The target is the DUF4224 domain-containing protein from the Brucella/Ochrobactrum group.

Target sequence: MNSAPQPALIDPRELTPTERKLLREVATYKFYRRRNGWAIPGQGSKVSLRSVDNLSRKHLISDRSECLRLTGVGQMVLAVMQERERAKTERKAAQ

Starting binder: SEKEKKRKIFVKVLLEIMKVIIKFMKKKKISKKDIRKLKKELKKLARKRLKKSEPSPEMFAKIYAKIMNMIKEFIEELEEALEEQ

In silico complex, binder last:
């Protein structure tokens, strides 16, 4: 039984920029397990293992299968991030 | 606008749901009974908060369906994790 995650799970602004980027990327791309981490096939960029571990511990992504994927909570956090970004873009365009 | 109102309501309700989930995840031991109670609590909270925002019936139905699906997926993954232990 693992320790419960901290309150940071409910506010995307409490995630690091790297963690927020990773959350978006897991929603967009398939990251496959490699010897030293996770990577998109055919790309040289690698994902920070610390960020994967942190998001998994916060229950935002699952690393239990061959690919990383968003959990239900991860989808909720991503949805809030996206709606806040849309609101900012619309506000800025209206100026 | 109607689109902006829908977005604001959706985010507001979702944030409230996530607050309850975070509190639940602080439990040191989680049982099947705990998960069942959480599911009922999340559904009740979502309905209550959505109604409070007084959306049109169409807007209510769309937001409610989306939130219920997200709750369902979360609960299923939690149940799966418990069974693997």

Plausible as they may be, the structures and binding effects here are predictions, not measurements.

## Step 1: Leu15Pro + Met25Phe

For Leu15Pro + Met25Phe, both in the binder's first helix, the model expects binding to fall. Pro15 still meets target Val80, and Phe25 reaches target Pro7 where methionine had no steady partner. However, the pose shifts and binder Arg7 loses its salt bridge to target Glu90. Proline lacks the backbone NH a helix relies on, making it the likelier culprit.

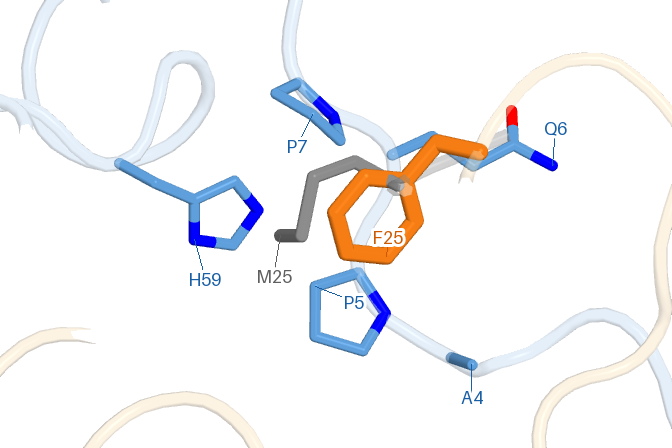
Met25Phe near target Pro7 and His59, with the old side chain gray, the new one orange and target residues blue. Throughout, dashed lines are the polar contacts of just the one model drawn; the text goes by what most predictions agree on, which may be fewer bonds.

## Step 2: Met18Leu

Set against the running best, still the starting binder, Met18Leu is predicted to bind better. This first-helix residue keeps target Met76 and Val77 and gives up target Ile10. Leucine is shorter and less flexible, so it may settle into this hydrophobic patch at less cost. The swap is carried forward.

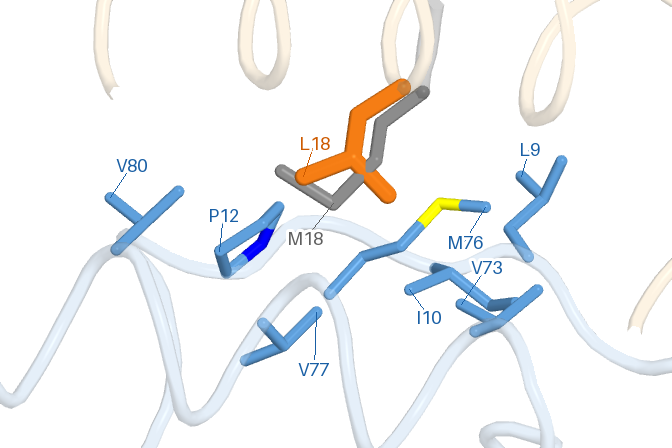
Met18Leu among target Ile10, Met76 and Val77.

## Step 3: Arg7Asn + Glu77Met

The Arg7Asn + Glu77Met variant is modelled as a far worse binder than the running best. In the first helix, Arg7 forms salt bridges with target Glu83 and Glu90, whereas short, neutral asparagine only grazes target Arg86. In the third, Met77 still rests on target Thr71 but loses glutamate's hydrogen bond to the target's Gly72 backbone. Either loss could matter.

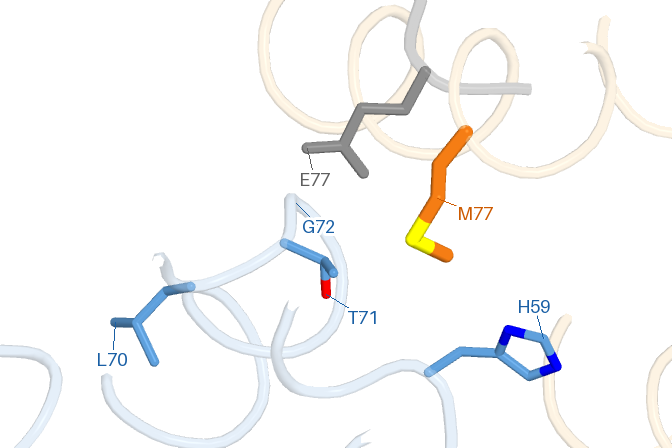
Glu77Met beside target Thr71 and Gly72.

## Step 4: Phe10Asp + Gln85Glu

With Phe10Asp + Gln85Glu, predicted binding is compromised. The first helix's Phe10 lies against target Ala79, while aspartate finds no lasting partner. Glu85, at the binder's tail, merely brushes target Ser3 and Ala4, which seems poor compensation for the lost hydrophobic contact.

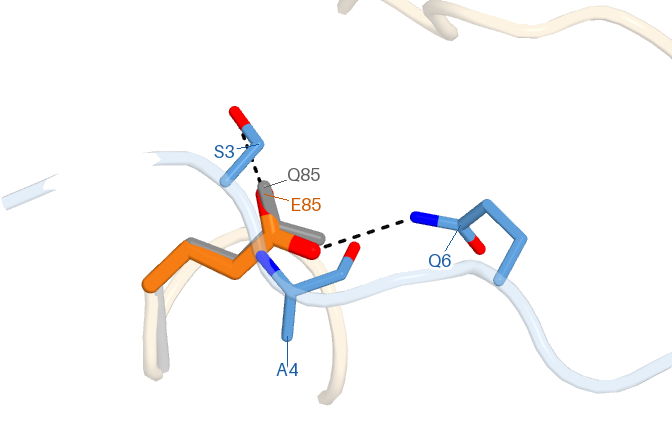
Gln85Glu near target Ser3 and Ala4, with the old binder laid onto the new pose.

## Step 5: Arg7Lys + Lys26Val

The computed consequence of Arg7Lys + Lys26Val is a large loss of binding. Lys7 keeps the positive charge but hardly reaches target Glu83, and the bridges to Glu83 and Glu90 vanish. Further along the helix, Val26 gives up only a faint touch on target Gln6. This suggests that position 7 needs arginine's reach and broad guanidinium group, beyond charge alone.

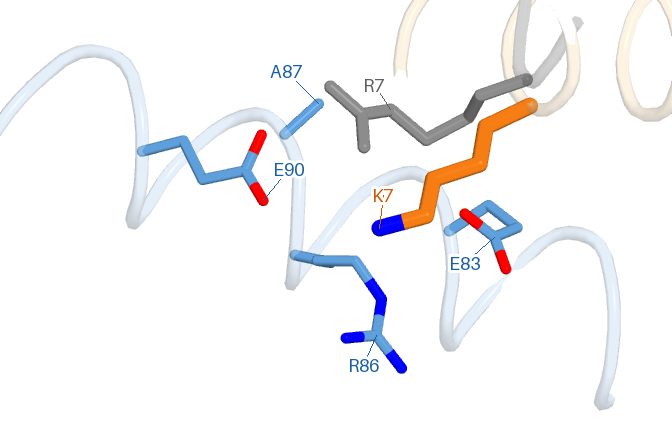
Arg7Lys with target Glu83, Arg86 and Glu90.

## Step 6: Ile71Phe + Glu73Asp

Given Ile71Phe + Glu73Asp, both in the third helix, predicted binding drops. Phe71 presses on target Met76, which isoleucine only skimmed, while the shorter Asp73 loses the hydrogen bond to target Gln75. The lost bond or the ring's bulk could be responsible.

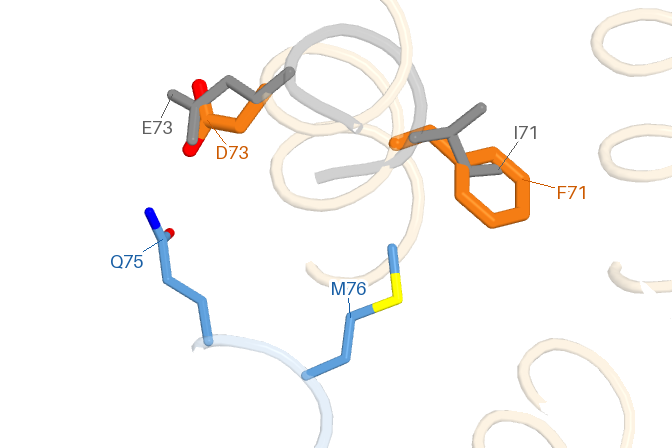
Ile71Phe and Glu73Asp beside target Gln75 and Met76.

## Step 7: Glu77Asn

For Glu77Asn, the model expects weaker binding. Glutamate's packing on target Thr71 and its bond to the Gly72 backbone give way to glancing contacts along that stretch. A neutral amide is probably a poorer acceptor for the backbone NH at the start of the target's helix, where negative charge is generally favorable.

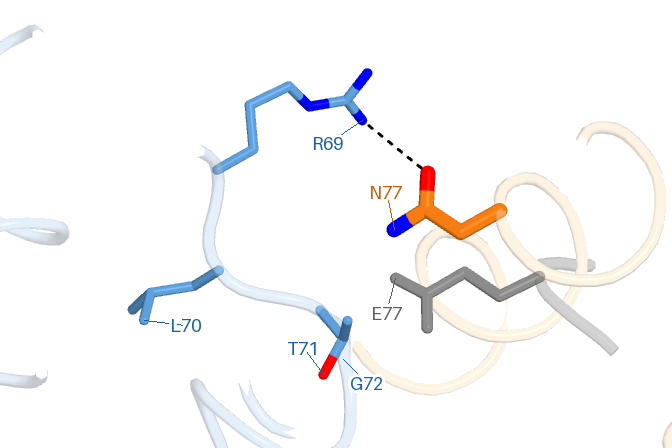
Glu77Asn near target Leu70, Thr71 and Gly72.

## Step 8: Leu18Phe

Compared with the running best, Leu18Phe is predicted to be far inferior. Leucine sits against target Met76 and Val77, but with phenylalanine no reliable pose emerges. There are no new contacts to interpret, though the rigid ring may be too large for the site.

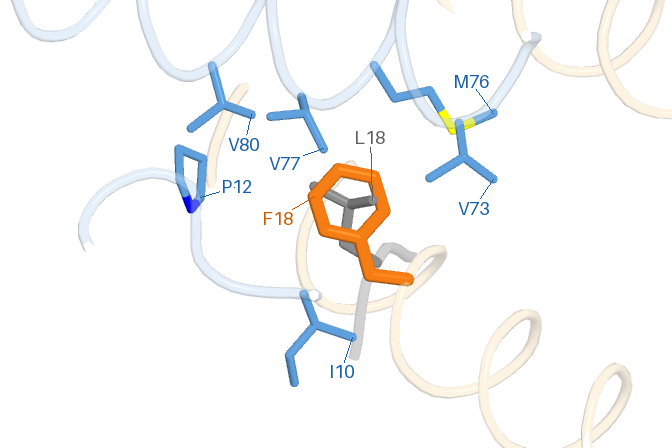
Leu18Phe with target Met76, Val77 and Val80.

## Step 9: Met25Arg + Phe74His

Met25Arg + Phe74His makes a better predicted binder than the running best. Arg25 keeps methionine's contact with target His59, leaves Pro7 and hydrogen-bonds to the target's Lys58 backbone. In the third helix, His74 only grazes target Val73, which phenylalanine packed against. Binder Arg7 gains a bond to the target's Glu83 backbone, while binder Glu84 loses its bridge to target Arg64. The new hydrogen bonds may explain the gain, though neither swap is tested alone. Both are carried forward.

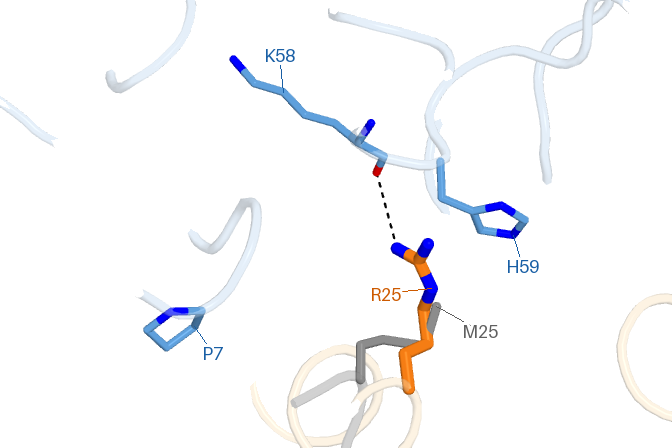
Met25Arg near target Pro7, Lys58 and His59.

## Step 10: Glu77His

Making Glu77His would probably weaken predicted binding. Histidine keeps the contact with target Thr71 but loses the Gly72 backbone bond, and binder Arg7 loses its bond to the target's Glu83 backbone. As with asparagine, the missing carboxylate is a plausible cause.

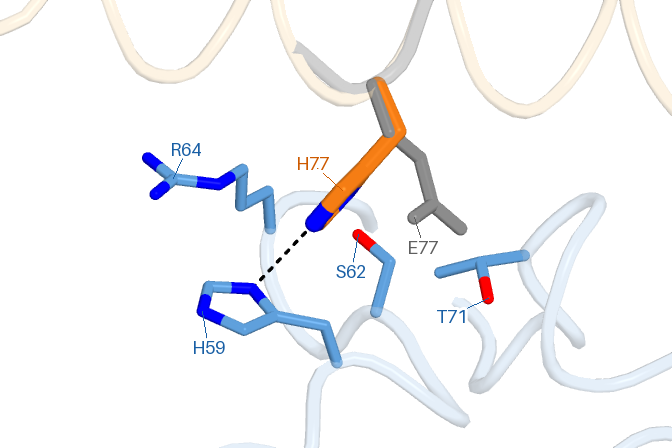
Glu77His near target His59 and Thr71, with the old binder laid onto the new pose.

## Step 11: Lys19Arg + Glu73Gln

Lys19Arg + Glu73Gln makes little difference to computed binding. Glu73 by now barely reaches target Gln75, whereas glutamine hydrogen-bonds to it and to the target's Leu70 backbone, and rests on Gly72. In the first helix, Arg19 loses lysine's contact with target Ile10, and binder Lys3 loses its bridge to target Glu90. Gains and losses may cancel, and the pair is not kept.

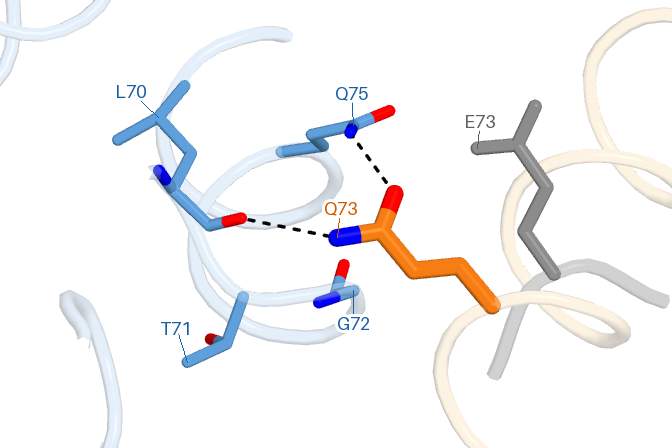
Glu73Gln with target Leu70, Gly72 and Gln75.

## Step 12: Ile22Ser

Given Ile22Ser, predicted binding stays about level. This first-helix residue trades target Leu9 and Ile10 for Ala8, so a large hydrophobic side chain seems optional against this loop. The running best keeps isoleucine.

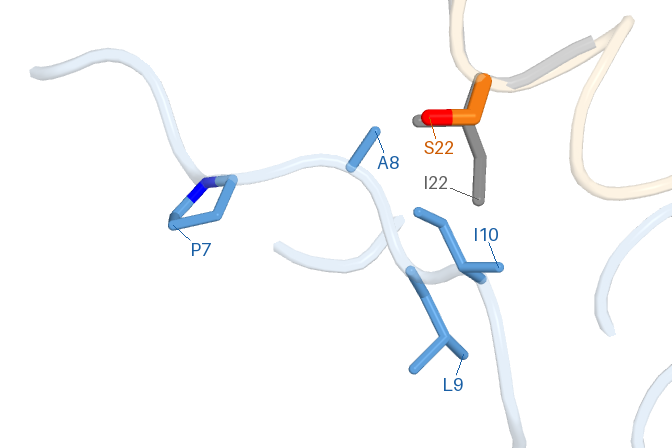
Ile22Ser beside target Ala8, Leu9 and Ile10.

## Step 13: Arg7Tyr + Glu77Leu

For Arg7Tyr + Glu77Leu, the model expects binding to fall steeply. It finds no dependable pose, so new contacts cannot be described. Tyrosine cannot replace arginine's salt bridges to target Glu83 and Glu90, nor can leucine's side chain accept a hydrogen bond from target Gly72. Both losses probably contribute.

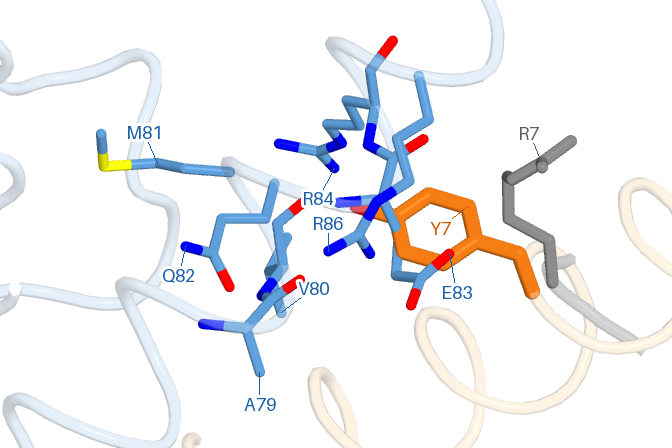
Arg7Tyr near target Glu83 and Arg86, with the variant laid onto the earlier design's pose.

## Step 14: Glu73Gln + Glu77Asp

Against the running best, Glu73Gln + Glu77Asp shows superior predicted binding. Asp77 keeps the Thr71 contact and Gly72 backbone bond and adds a salt bridge to target Arg69, as does binder Glu80. Gln73 trades a faint touch on target Gln75 for packing on Gly72. The shorter acid may be better placed for Arg69, but its share cannot be separated from glutamine's. Both swaps are carried forward.

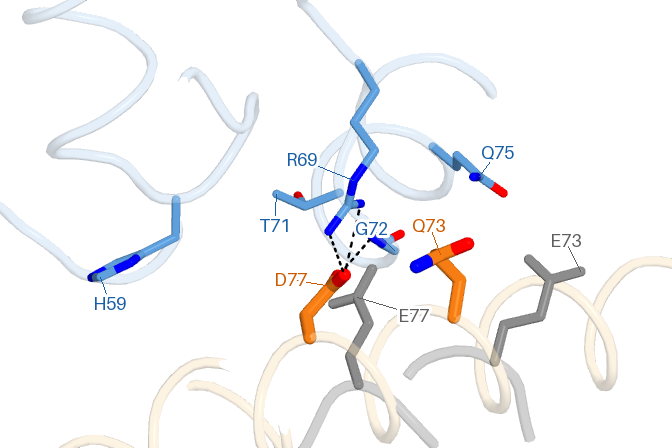
Glu77Asp and Glu73Gln with target Arg69, Thr71, Gly72 and Gln75.

## Step 15: Val11Ala + Ile21Leu

Val11Ala + Ile21Leu, both in the first helix, gives a worse predicted binder than the running best. Ala11 still meets target Glu83, but neighboring binder Phe10 no longer does. Leu21 keeps target Met76 and loses Val73. Thinner packing along the target's helix is a likely explanation.

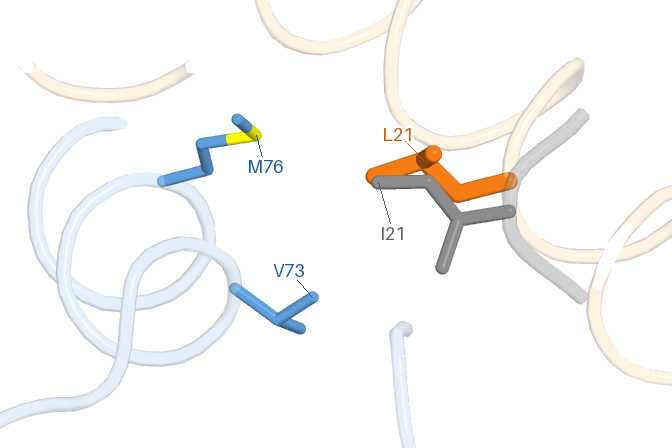
Ile21Leu beside target Val73 and Met76.

## Step 16: Glu84Ala

With Glu84Ala, predicted binding is essentially untouched. At the end of the third helix, Glu84 has regained its salt bridge to target Arg64, and alanine removes it. That peripheral pair apparently adds little, perhaps because water competes for it. The swap is not kept.

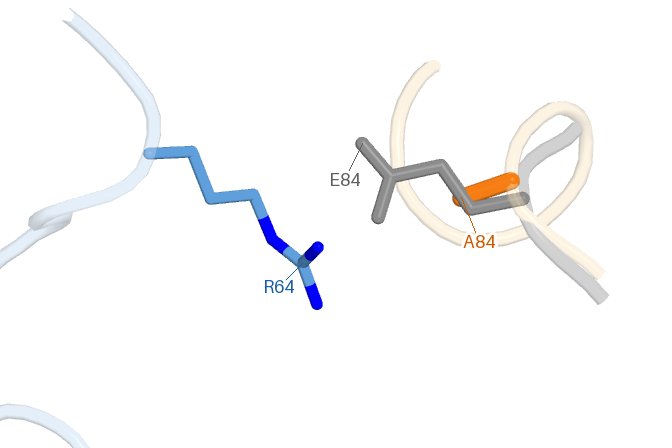
Glu84Ala near target Arg64.

## Step 17: Lys3Leu + Leu18Arg

The modelled result of Lys3Leu + Leu18Arg is a large loss of binding. Leu3, near the binder's start, cannot keep lysine's bridge to target Glu90. Arg18 leaves target Met76 and Val77 and lies against Ile10. Putting a charge into that hydrophobic patch is probably the heavier cost, although the swaps are not tested separately.

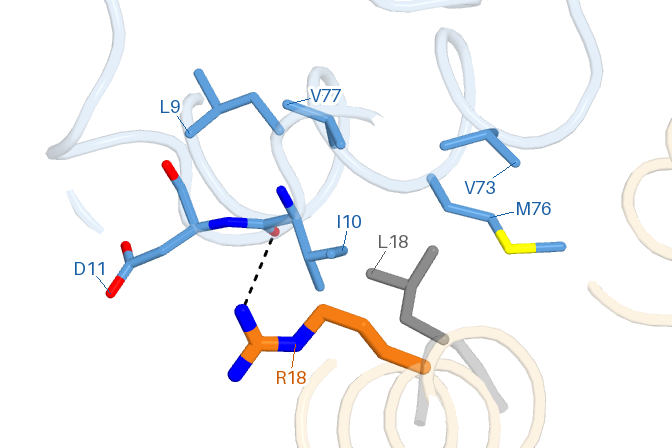
Leu18Arg among target Ile10, Met76 and Val77.

## The final design

The overall best comes from step 14 and carries Met18Leu + Met25Arg + Glu73Gln + Phe74His + Glu77Asp. It has a confidently modelled interface and is predicted to bind far better than the starting binder.

Final binder: SEKEKKRKIFVKVLLEILKVIIKFRKKKKISKKDIRKLKKELKKLARKRLKKSEPSPEMFAKIYAKIMNMIKQHIEDLEEALEEQ

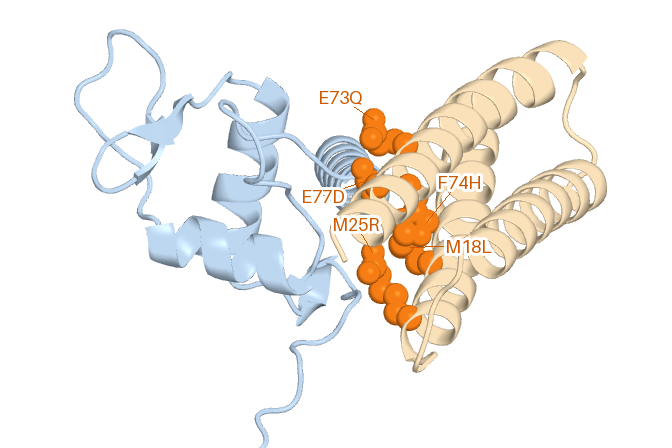
The whole final complex, with the target pale blue, the binder pale orange and the side chains that differ from the start as orange spheres.

## What this target wants

The predictions favor a hydrophobic face against the target's helix from Val73 to Val80. Binder Phe10, Leu14, Leu15, Ile17, Leu18, Ile21 and Met70 supply it, mostly around target Met76. Position 18 does best with leucine, and designs with a ring or a charge there fare far worse.

Charged anchors flank this face. The predictions favor arginine at binder position 7 for target Glu83 and Glu90: every replacement, lysine included, comes with a large predicted loss, though always alongside another swap. Position 77 prefers an acid that bonds to the target's Gly72 backbone, and aspartate, paired with Gln73, also reaches target Arg69. Arg25 beside target His59 and His74 beside Val73 are favored as a pair, while positions 22 and 84 tolerate small side chains.

The predictions argue against neutral residues at position 77 and, less directly, against proline within the first helix, an acid at position 10 and reduced packing at positions 11 and 21.